# Minibinder designs against a TfoX N-terminal domain-containing protein

The target is a TfoX N-terminal domain-containing protein.

Target sequence: MTHPELQNLRALFTGDPDVQPSMMFGSACLKVRGKVFTAFHAGFMVFKLPPDAHAGALALEGARRWNPSGRRVLREWVAVPEEQHAHFQELALAAARFVGSSLRRKNNV

Starting binder: SETVEEVMERLKRRFGLSTQQIDDMKANPDAFEFAFEQYRARLEERRRRGVSRRELRRDEREFRRGLREFERLLRRLRRERQ

Computed backbone of the complex, before any changes:
Amino acid sequence: MTHPELQNLRALFTGDPDVQPSMMFGSACLKVRGKVFTAFHAGFMVFKLPPDAHAGALALEGARRWNPSGRRVLREWVAVPEEQHAHFQELALAAARFVGSSLRRKNNV
Amino acid sequence: SETVEEVMERLKRRFGLSTQQIDDMKANPDAFEFAFEQYRARLEERRRRGVSRRELRRDEREFRRGLREFERLLRRLRRERQ
Repeated sequence: MTHPELQNLRALFTGDPDVQPSMMFGSACLKVRGKVFTAFHAGFMVFKLPPDAHAGALALEGARRWNPSGRRVLREWVAVPEEQHAHFQELALAAARFVGSSLRRKNNV
Repeated sequence: SETVEEVMERLKRRFGLSTQQIDDMKANPDAFEFAFEQYRARLEERRRRGVSRRELRRDEREFRRGLREFERLLRRLRRERQ
């Protein structure tokens, strides 16, 4: 059974061939051109975000920097509790653009 | 020395990963953190089922050692992609 919030986010990208659902060690996630930008973990959606969106996401009630090891905080990642699901589409779009824009793009020659 | 294919086979055997999973993880520098998070969830489930604290600490040490080897293997695969 797929987590409802991740399924809703997947639907947001249905027309984008660069975005694909995947699994990372049993965690359902979305990737843009092979790079993960969001996933569901233990009651949180985690997002990889640029600085402005990261700061905004951290301001949400219950949000925190993602620290899966308990020892190293991942600077670009924010864990947002599923209770804040009203913000997830906006965050997912920002994350996809951020991760997708950091990839090398083919330009005209 | 060890080829890219030999590294991939060792990752598959050691961690139960498919070729697709390995390819996905070669592209994702954060793959280690997802593995770590998943393992912690499994440890918590085992704790709830009554596994002793001593046994859980032993399991955690062995898991950390395995994850360090996993991270080293992934770094090799990513470098060899270049």

Every structure and effect described here comes from computational prediction rather than measurement.

## Around the target's Lys31 and Phe25

One would expect the L17F+D24G+A35L design to bind more weakly than the starting binder, which remains the incumbent. Originally, the binder's Leu17 (in a loop) and Ala35 (helix 3) rest against target Phe25, while Asp24 (helix 2) forms a salt bridge with target Lys31. Glycine cannot keep that bridge, but the variant has no reliable placement, and the substitutions cannot be judged separately.

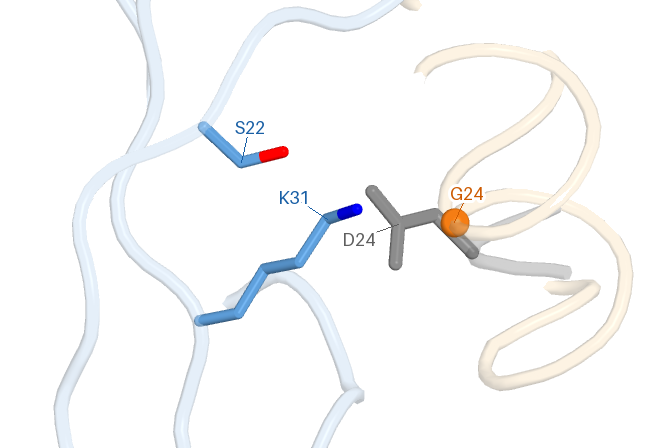
D24G in overlay near target Ser22 and Lys31, with the old side chain gray, the new one orange and target residues blue. Each close-up shows one of several predicted models, with close polar atoms joined by dashes; the text counts only contacts that most of the models share.

The R81A design's predicted binding parallels the incumbent's, and it is not kept. Neither arginine nor alanine at this helix 4 position holds a steady contact with the target, which probably explains the indifference.

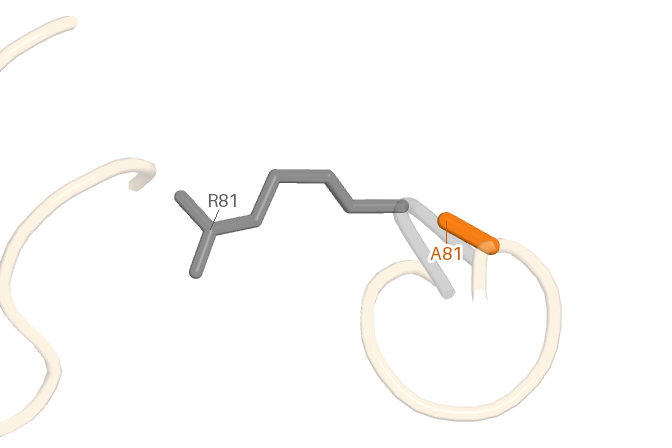
R81A in overlay, with no target residue close enough to draw.

D24E is expected to improve binding, and the design becomes the incumbent. The longer side chain keeps the salt bridge to target Lys31 and also lies against target Met24. Elsewhere, binder Phe34 reaches target Trp77 and binder Glu33 gains a hydrogen bond to the target's Ser69 backbone, although binder Asn28 leaves Met24. The benefit may come from this wider settling.

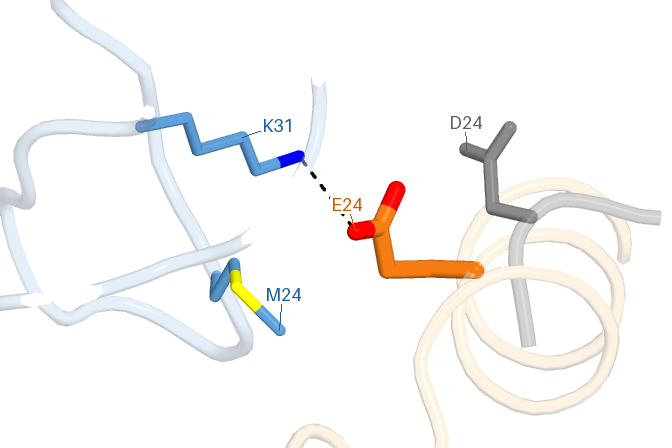
D24E in overlay beside target Met24 and Lys31.

One would expect Q38M to bind far more weakly than the incumbent, so it is dropped. The binder's Gln38, in helix 3, lies against target Phe25 and hydrogen-bonds to its backbone. Methionine has a similar length but no amide, and the model cannot place the variant with confidence. Either the lost polarity or a different fit could be responsible.

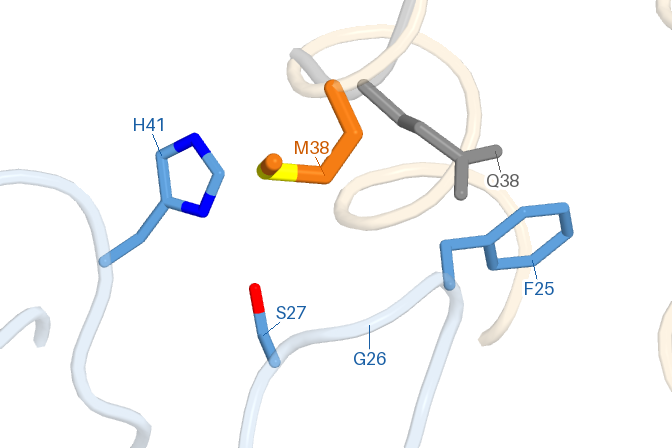
Q38M in overlay near target Phe25, Gly26, Ser27 and His41.

With A35L alone, predicted binding matches the incumbent's, and alanine stays. Leucine meets target Phe25 as alanine does, while binder Glu37 loses contact with target His41. The site seems to accept a larger nonpolar group without rewarding it.

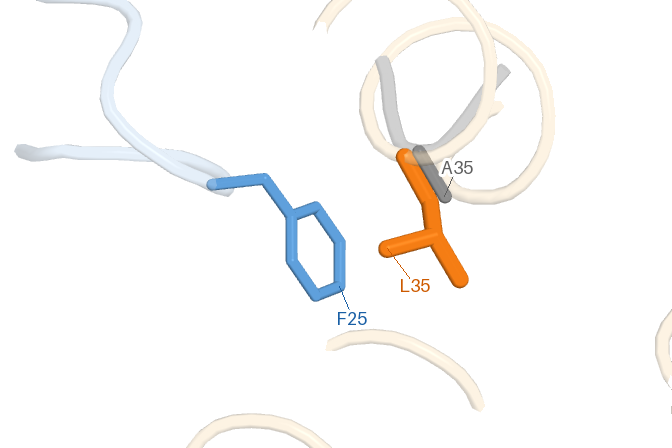
A35L beside target Phe25.

L17Q+E24I is expected to weaken binding greatly and is discarded. It puts a polar group where binder Leu17 meets target Phe25, and removes the carboxylate that pairs with target Lys31. No dependable pose emerges, and either change could be the cause.

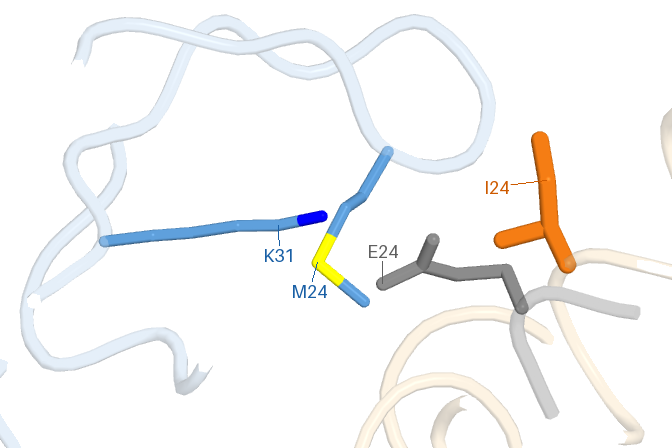
E24I in overlay near target Met24 and Lys31.

## Helix 3 and the surface facing it

One would expect A31Y to bind much less tightly than the incumbent, and it is set aside. The binder's Ala31, early in helix 3, only grazes target Met24 and Phe25. With tyrosine the pose becomes uncertain, suggesting that there is too little room here for an aromatic ring.

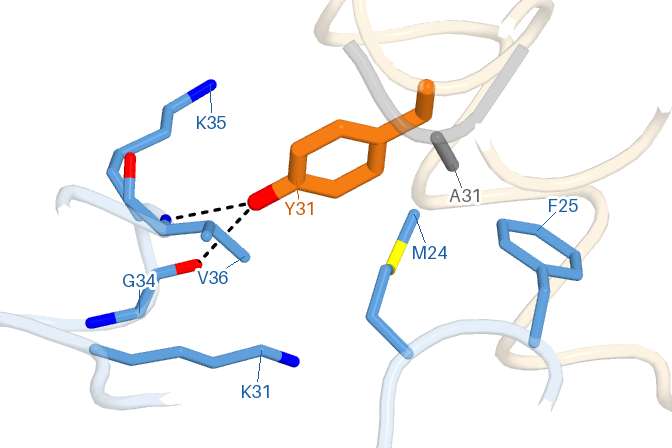
A31Y with target Met24, Phe25, Lys31, Gly34, Lys35 and Val36.

The E33Y design underperforms the incumbent in predicted binding and is not kept. Binder Glu33 lies along Trp66, Pro68 and Leu74 of a target loop and hydrogen-bonds to Ser69 in the same loop. Tyrosine could plausibly suit these largely nonpolar neighbors, but the variant has no trustworthy pose, so the contacts do not explain the result.

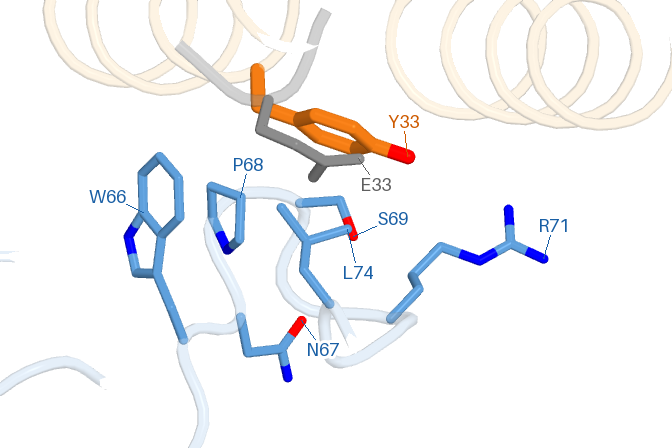
E33Y with target Trp66, Asn67, Pro68, Ser69, Arg71 and Leu74.

F32Y is expected to weaken binding, and phenylalanine stays. Binder Phe32 only brushes target Arg71, yet adding a hydroxyl leaves the complex poorly defined. So slight a contact offers no clear explanation.

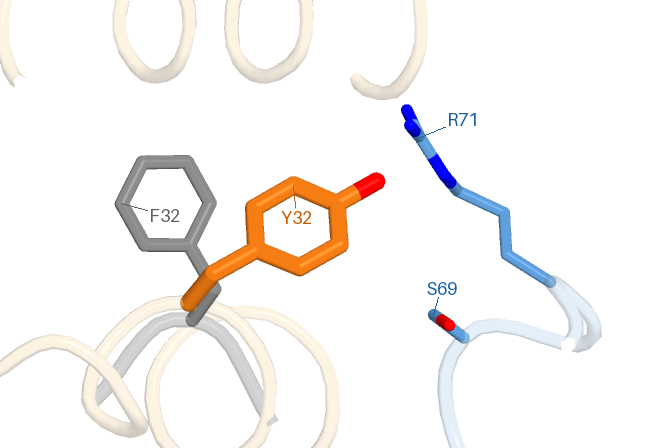
F32Y near target Ser69 and Arg71.

One would expect E37A to bind more tightly than the incumbent, which it replaces. Binder Glu37 presses against target His41, Trp66 and Pro68 without a salt bridge, whereas alanine only skims them. Binder Arg40 gains contact with target Ser69 as Glu33 loses its hydrogen bonds there. Burying a carboxylate without a partner is costly, so removing it may outweigh the lost contact.

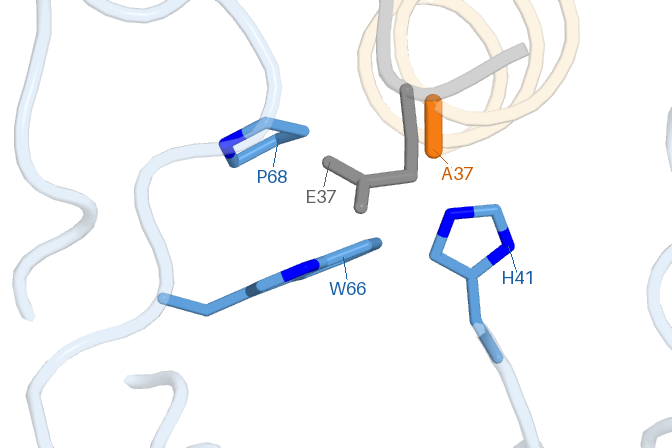
E37A with target His41, Trp66 and Pro68.

## The flanking contacts and the Phe25 patch

The E24P design's predicted binding falls far short of the incumbent's, and it is dropped. Proline removes the binder's salt bridge to target Lys31 and, lacking a backbone NH, may also distort helix 2. The variant has no reliable placement to separate these effects.

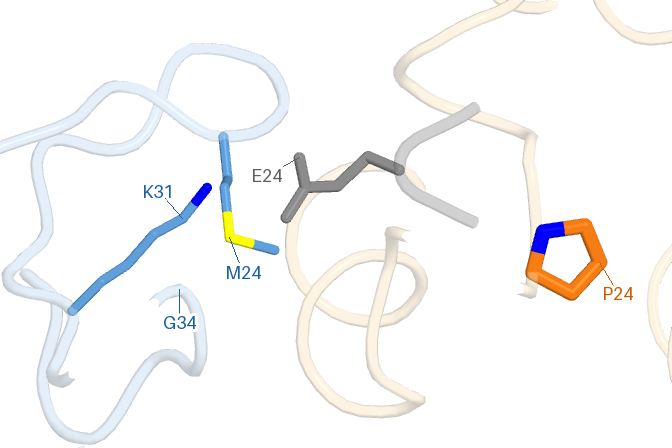
E24P in overlay near target Met24, Lys31 and Gly34.

E24D+E33N is expected to improve binding, and both substitutions carry forward. The restored binder Asp24 keeps the bridge to target Lys31 and touches target Met24. Binder Asn33 gives up a salt bridge to target Arg72 but stays against Trp66, Pro68 and Leu74. Binder Arg40 gains a hydrogen bond to the target's Asn67 backbone and contact with Gly70, while binder Asn28 meets target Lys35. A neutral residue 33 may suit its surroundings better, though neither substitution can take the credit alone.

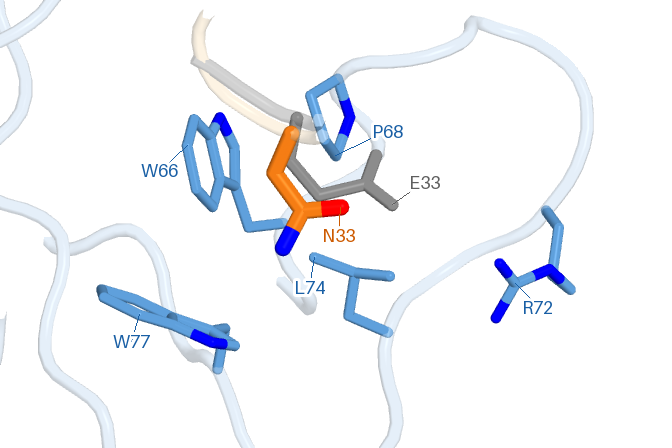
E33N with target Trp66, Pro68, Arg72, Leu74 and Trp77.

One would expect M25F+N28S+R40M to bind far more weakly than the incumbent, so it is discarded. In binder helix 2, phenylalanine meets target Phe25 as methionine does. In the following loop, serine still touches target Lys35 but loses asparagine's hydrogen bond to the Gly34 backbone. In helix 3, Met40 keeps contact with target Ser69 but loses Gly70 and arginine's hydrogen bonds to the Asn67 and Pro68 backbone. The missing polar anchors are a plausible cause, though none is tested separately.

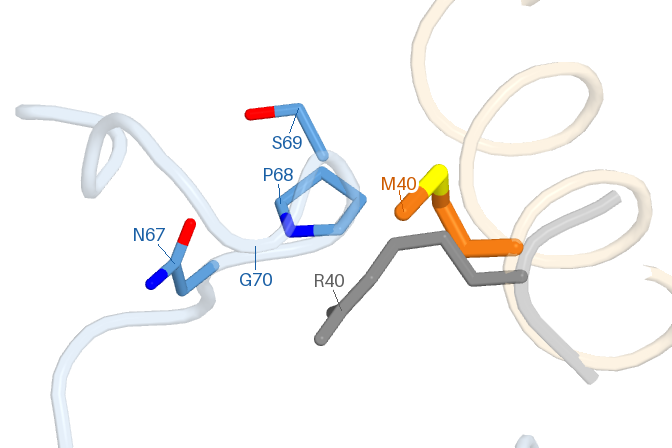
R40M with target Asn67, Pro68, Ser69 and Gly70.

The Q21M design trails the incumbent in predicted binding and is not kept. Both side chains at this helix 2 position touch target Phe25. However, binder Gln38 and Arg40 lose hydrogen bonds to the target backbone at Phe25 and Asn67, respectively, suggesting a small, unfavorable shift in how the binder sits.

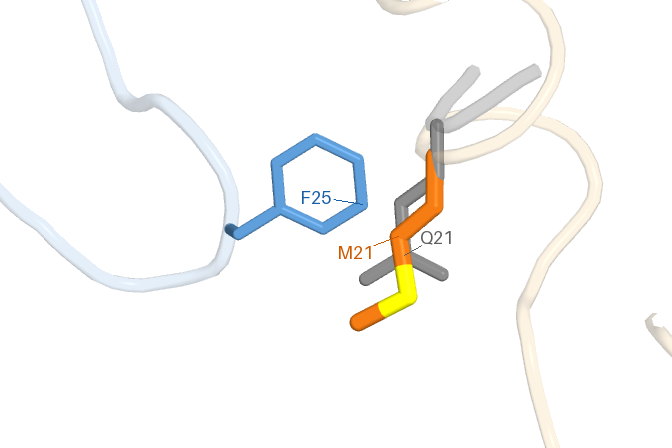
Q21M beside target Phe25.

A35S is expected to weaken binding sharply, and alanine stays. Serine puts a hydroxyl where the binder's methyl group meets target Phe25, and the pose becomes unreliable. Since leucine is tolerated here, polarity is a likelier problem than size.

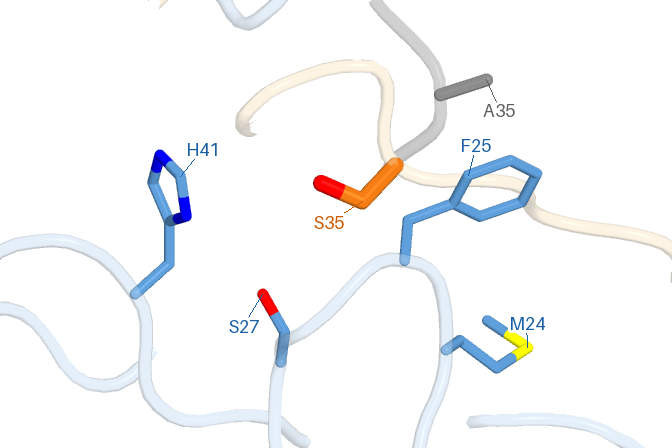
A35S in overlay near target Met24, Phe25, Ser27 and His41.

One would expect A27K to bind more weakly than the incumbent, and it is set aside. Binder Ala27, at the end of helix 2, hydrogen-bonds through its backbone to target Lys35; the new lysine makes only glancing contact, perhaps because like charges repel. Binder Asn33 gains hydrogen bonds to target Ser69 and Leu74, but binder Arg40 loses its contacts with Asn67, Ser69 and Gly70.

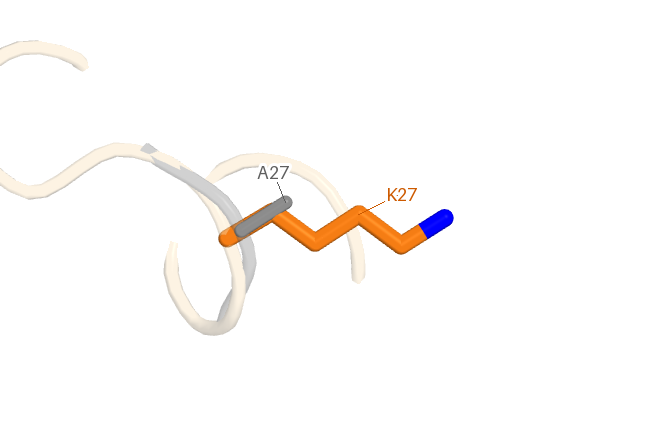
A27K, with no target residue close enough to draw.

Predicted binding for D24P+A35G+R68E lies far below the incumbent's, and the design is dropped. The binder loses its salt bridge to target Lys31 and its methyl group against target Phe25, while Arg68, in helix 4, has no steady contact to lose. No convincing pose results. Proline at 24 is already damaging alone, so this says little about the other substitutions.

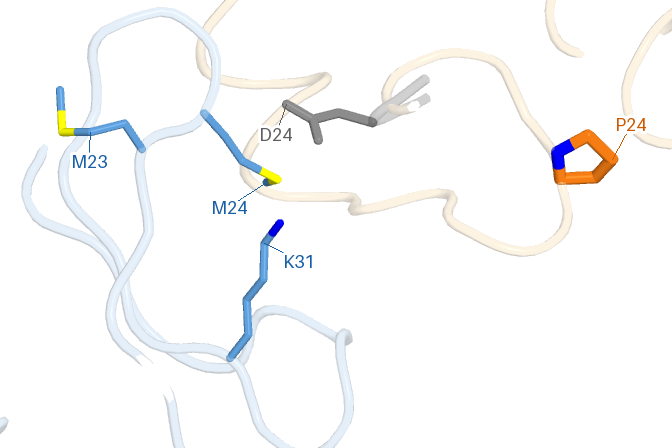
D24P in overlay near target Met23, Met24 and Lys31.

N28D+N33Y+Y39L is expected to improve binding, and the design becomes the incumbent. Binder Asp28 stays against target Lys35, where its charge may help, and hydrogen-bonds to the backbone of Val36 instead of Gly34. Binder Tyr33 covers target Trp66, Pro68 and Leu74 and now reaches Trp77. Binder residue 39, in helix 3, has no steady target contact in either form. Binder Ala37 settles against target Pro68, and Leu67 against Ser69 and Arg71, while binder Asp30, Gln38 and Arg64 lose hydrogen bonds. The substitutions share the credit, and the contrast with E33Y suggests that tyrosine's value depends on its surroundings.

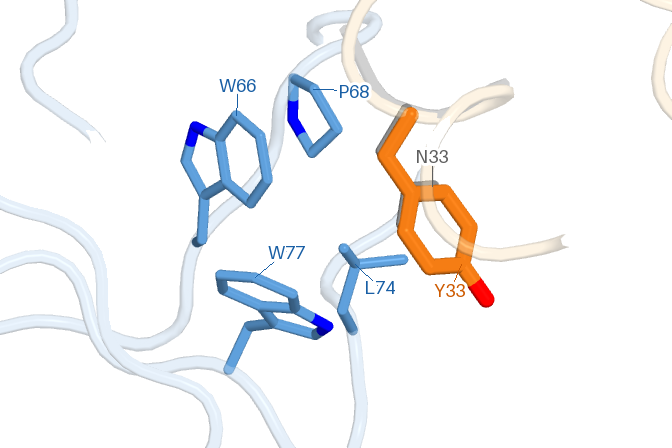
N33Y with target Trp66, Pro68, Leu74 and Trp77.

## What this target wants

The best design overall differs from the start by N28D+E33Y+E37A+Y39L. It has a confidently modelled interface and far better predicted binding.

Final binder: SETVEEVMERLKRRFGLSTQQIDDMKADPDAFYFAFAQLRARLEERRRRGVSRRELRRDEREFRRGLREFERLLRRLRRERQ

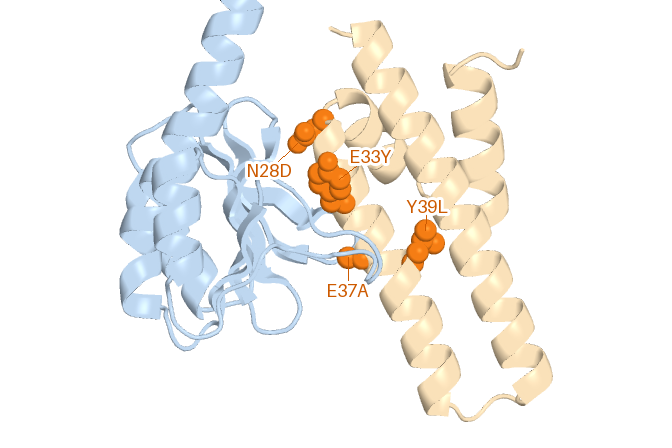
The whole final complex, with the target pale blue, the binder pale orange and side chains that differ from the start as orange spheres.

The predictions favor a largely nonpolar center on binder helix 3. Phe34, never substituted, lies among target Met24, Phe25, Ser27, Val36, Ala39, Trp66 and Trp77. Around it, they favor small Ala31, nonpolar alanine or leucine at 35, and alanine over glutamate at 37. The best designs have an uncharged residue at 33, with tyrosine succeeding only alongside other changes. Binder Gln21, Met25 and Gln38 also surround target Phe25, and methionine is a poor replacement for either glutamine.

At the edges, the predictions favor an acid at binder position 24 to pair with target Lys31. The best design also keeps Ala27 and Asp28 near target Lys35, Asp30 against target Lys48, and Arg40 along the target's Asn67 to Gly70 backbone. Binder helix 4 adds Phe63 and Leu67 against target Arg71, and Glu71 paired with target Arg72.

On the binder, the predictions argue against proline at 24, lysine at 27, tyrosine at 31 or 32, and serine at 35.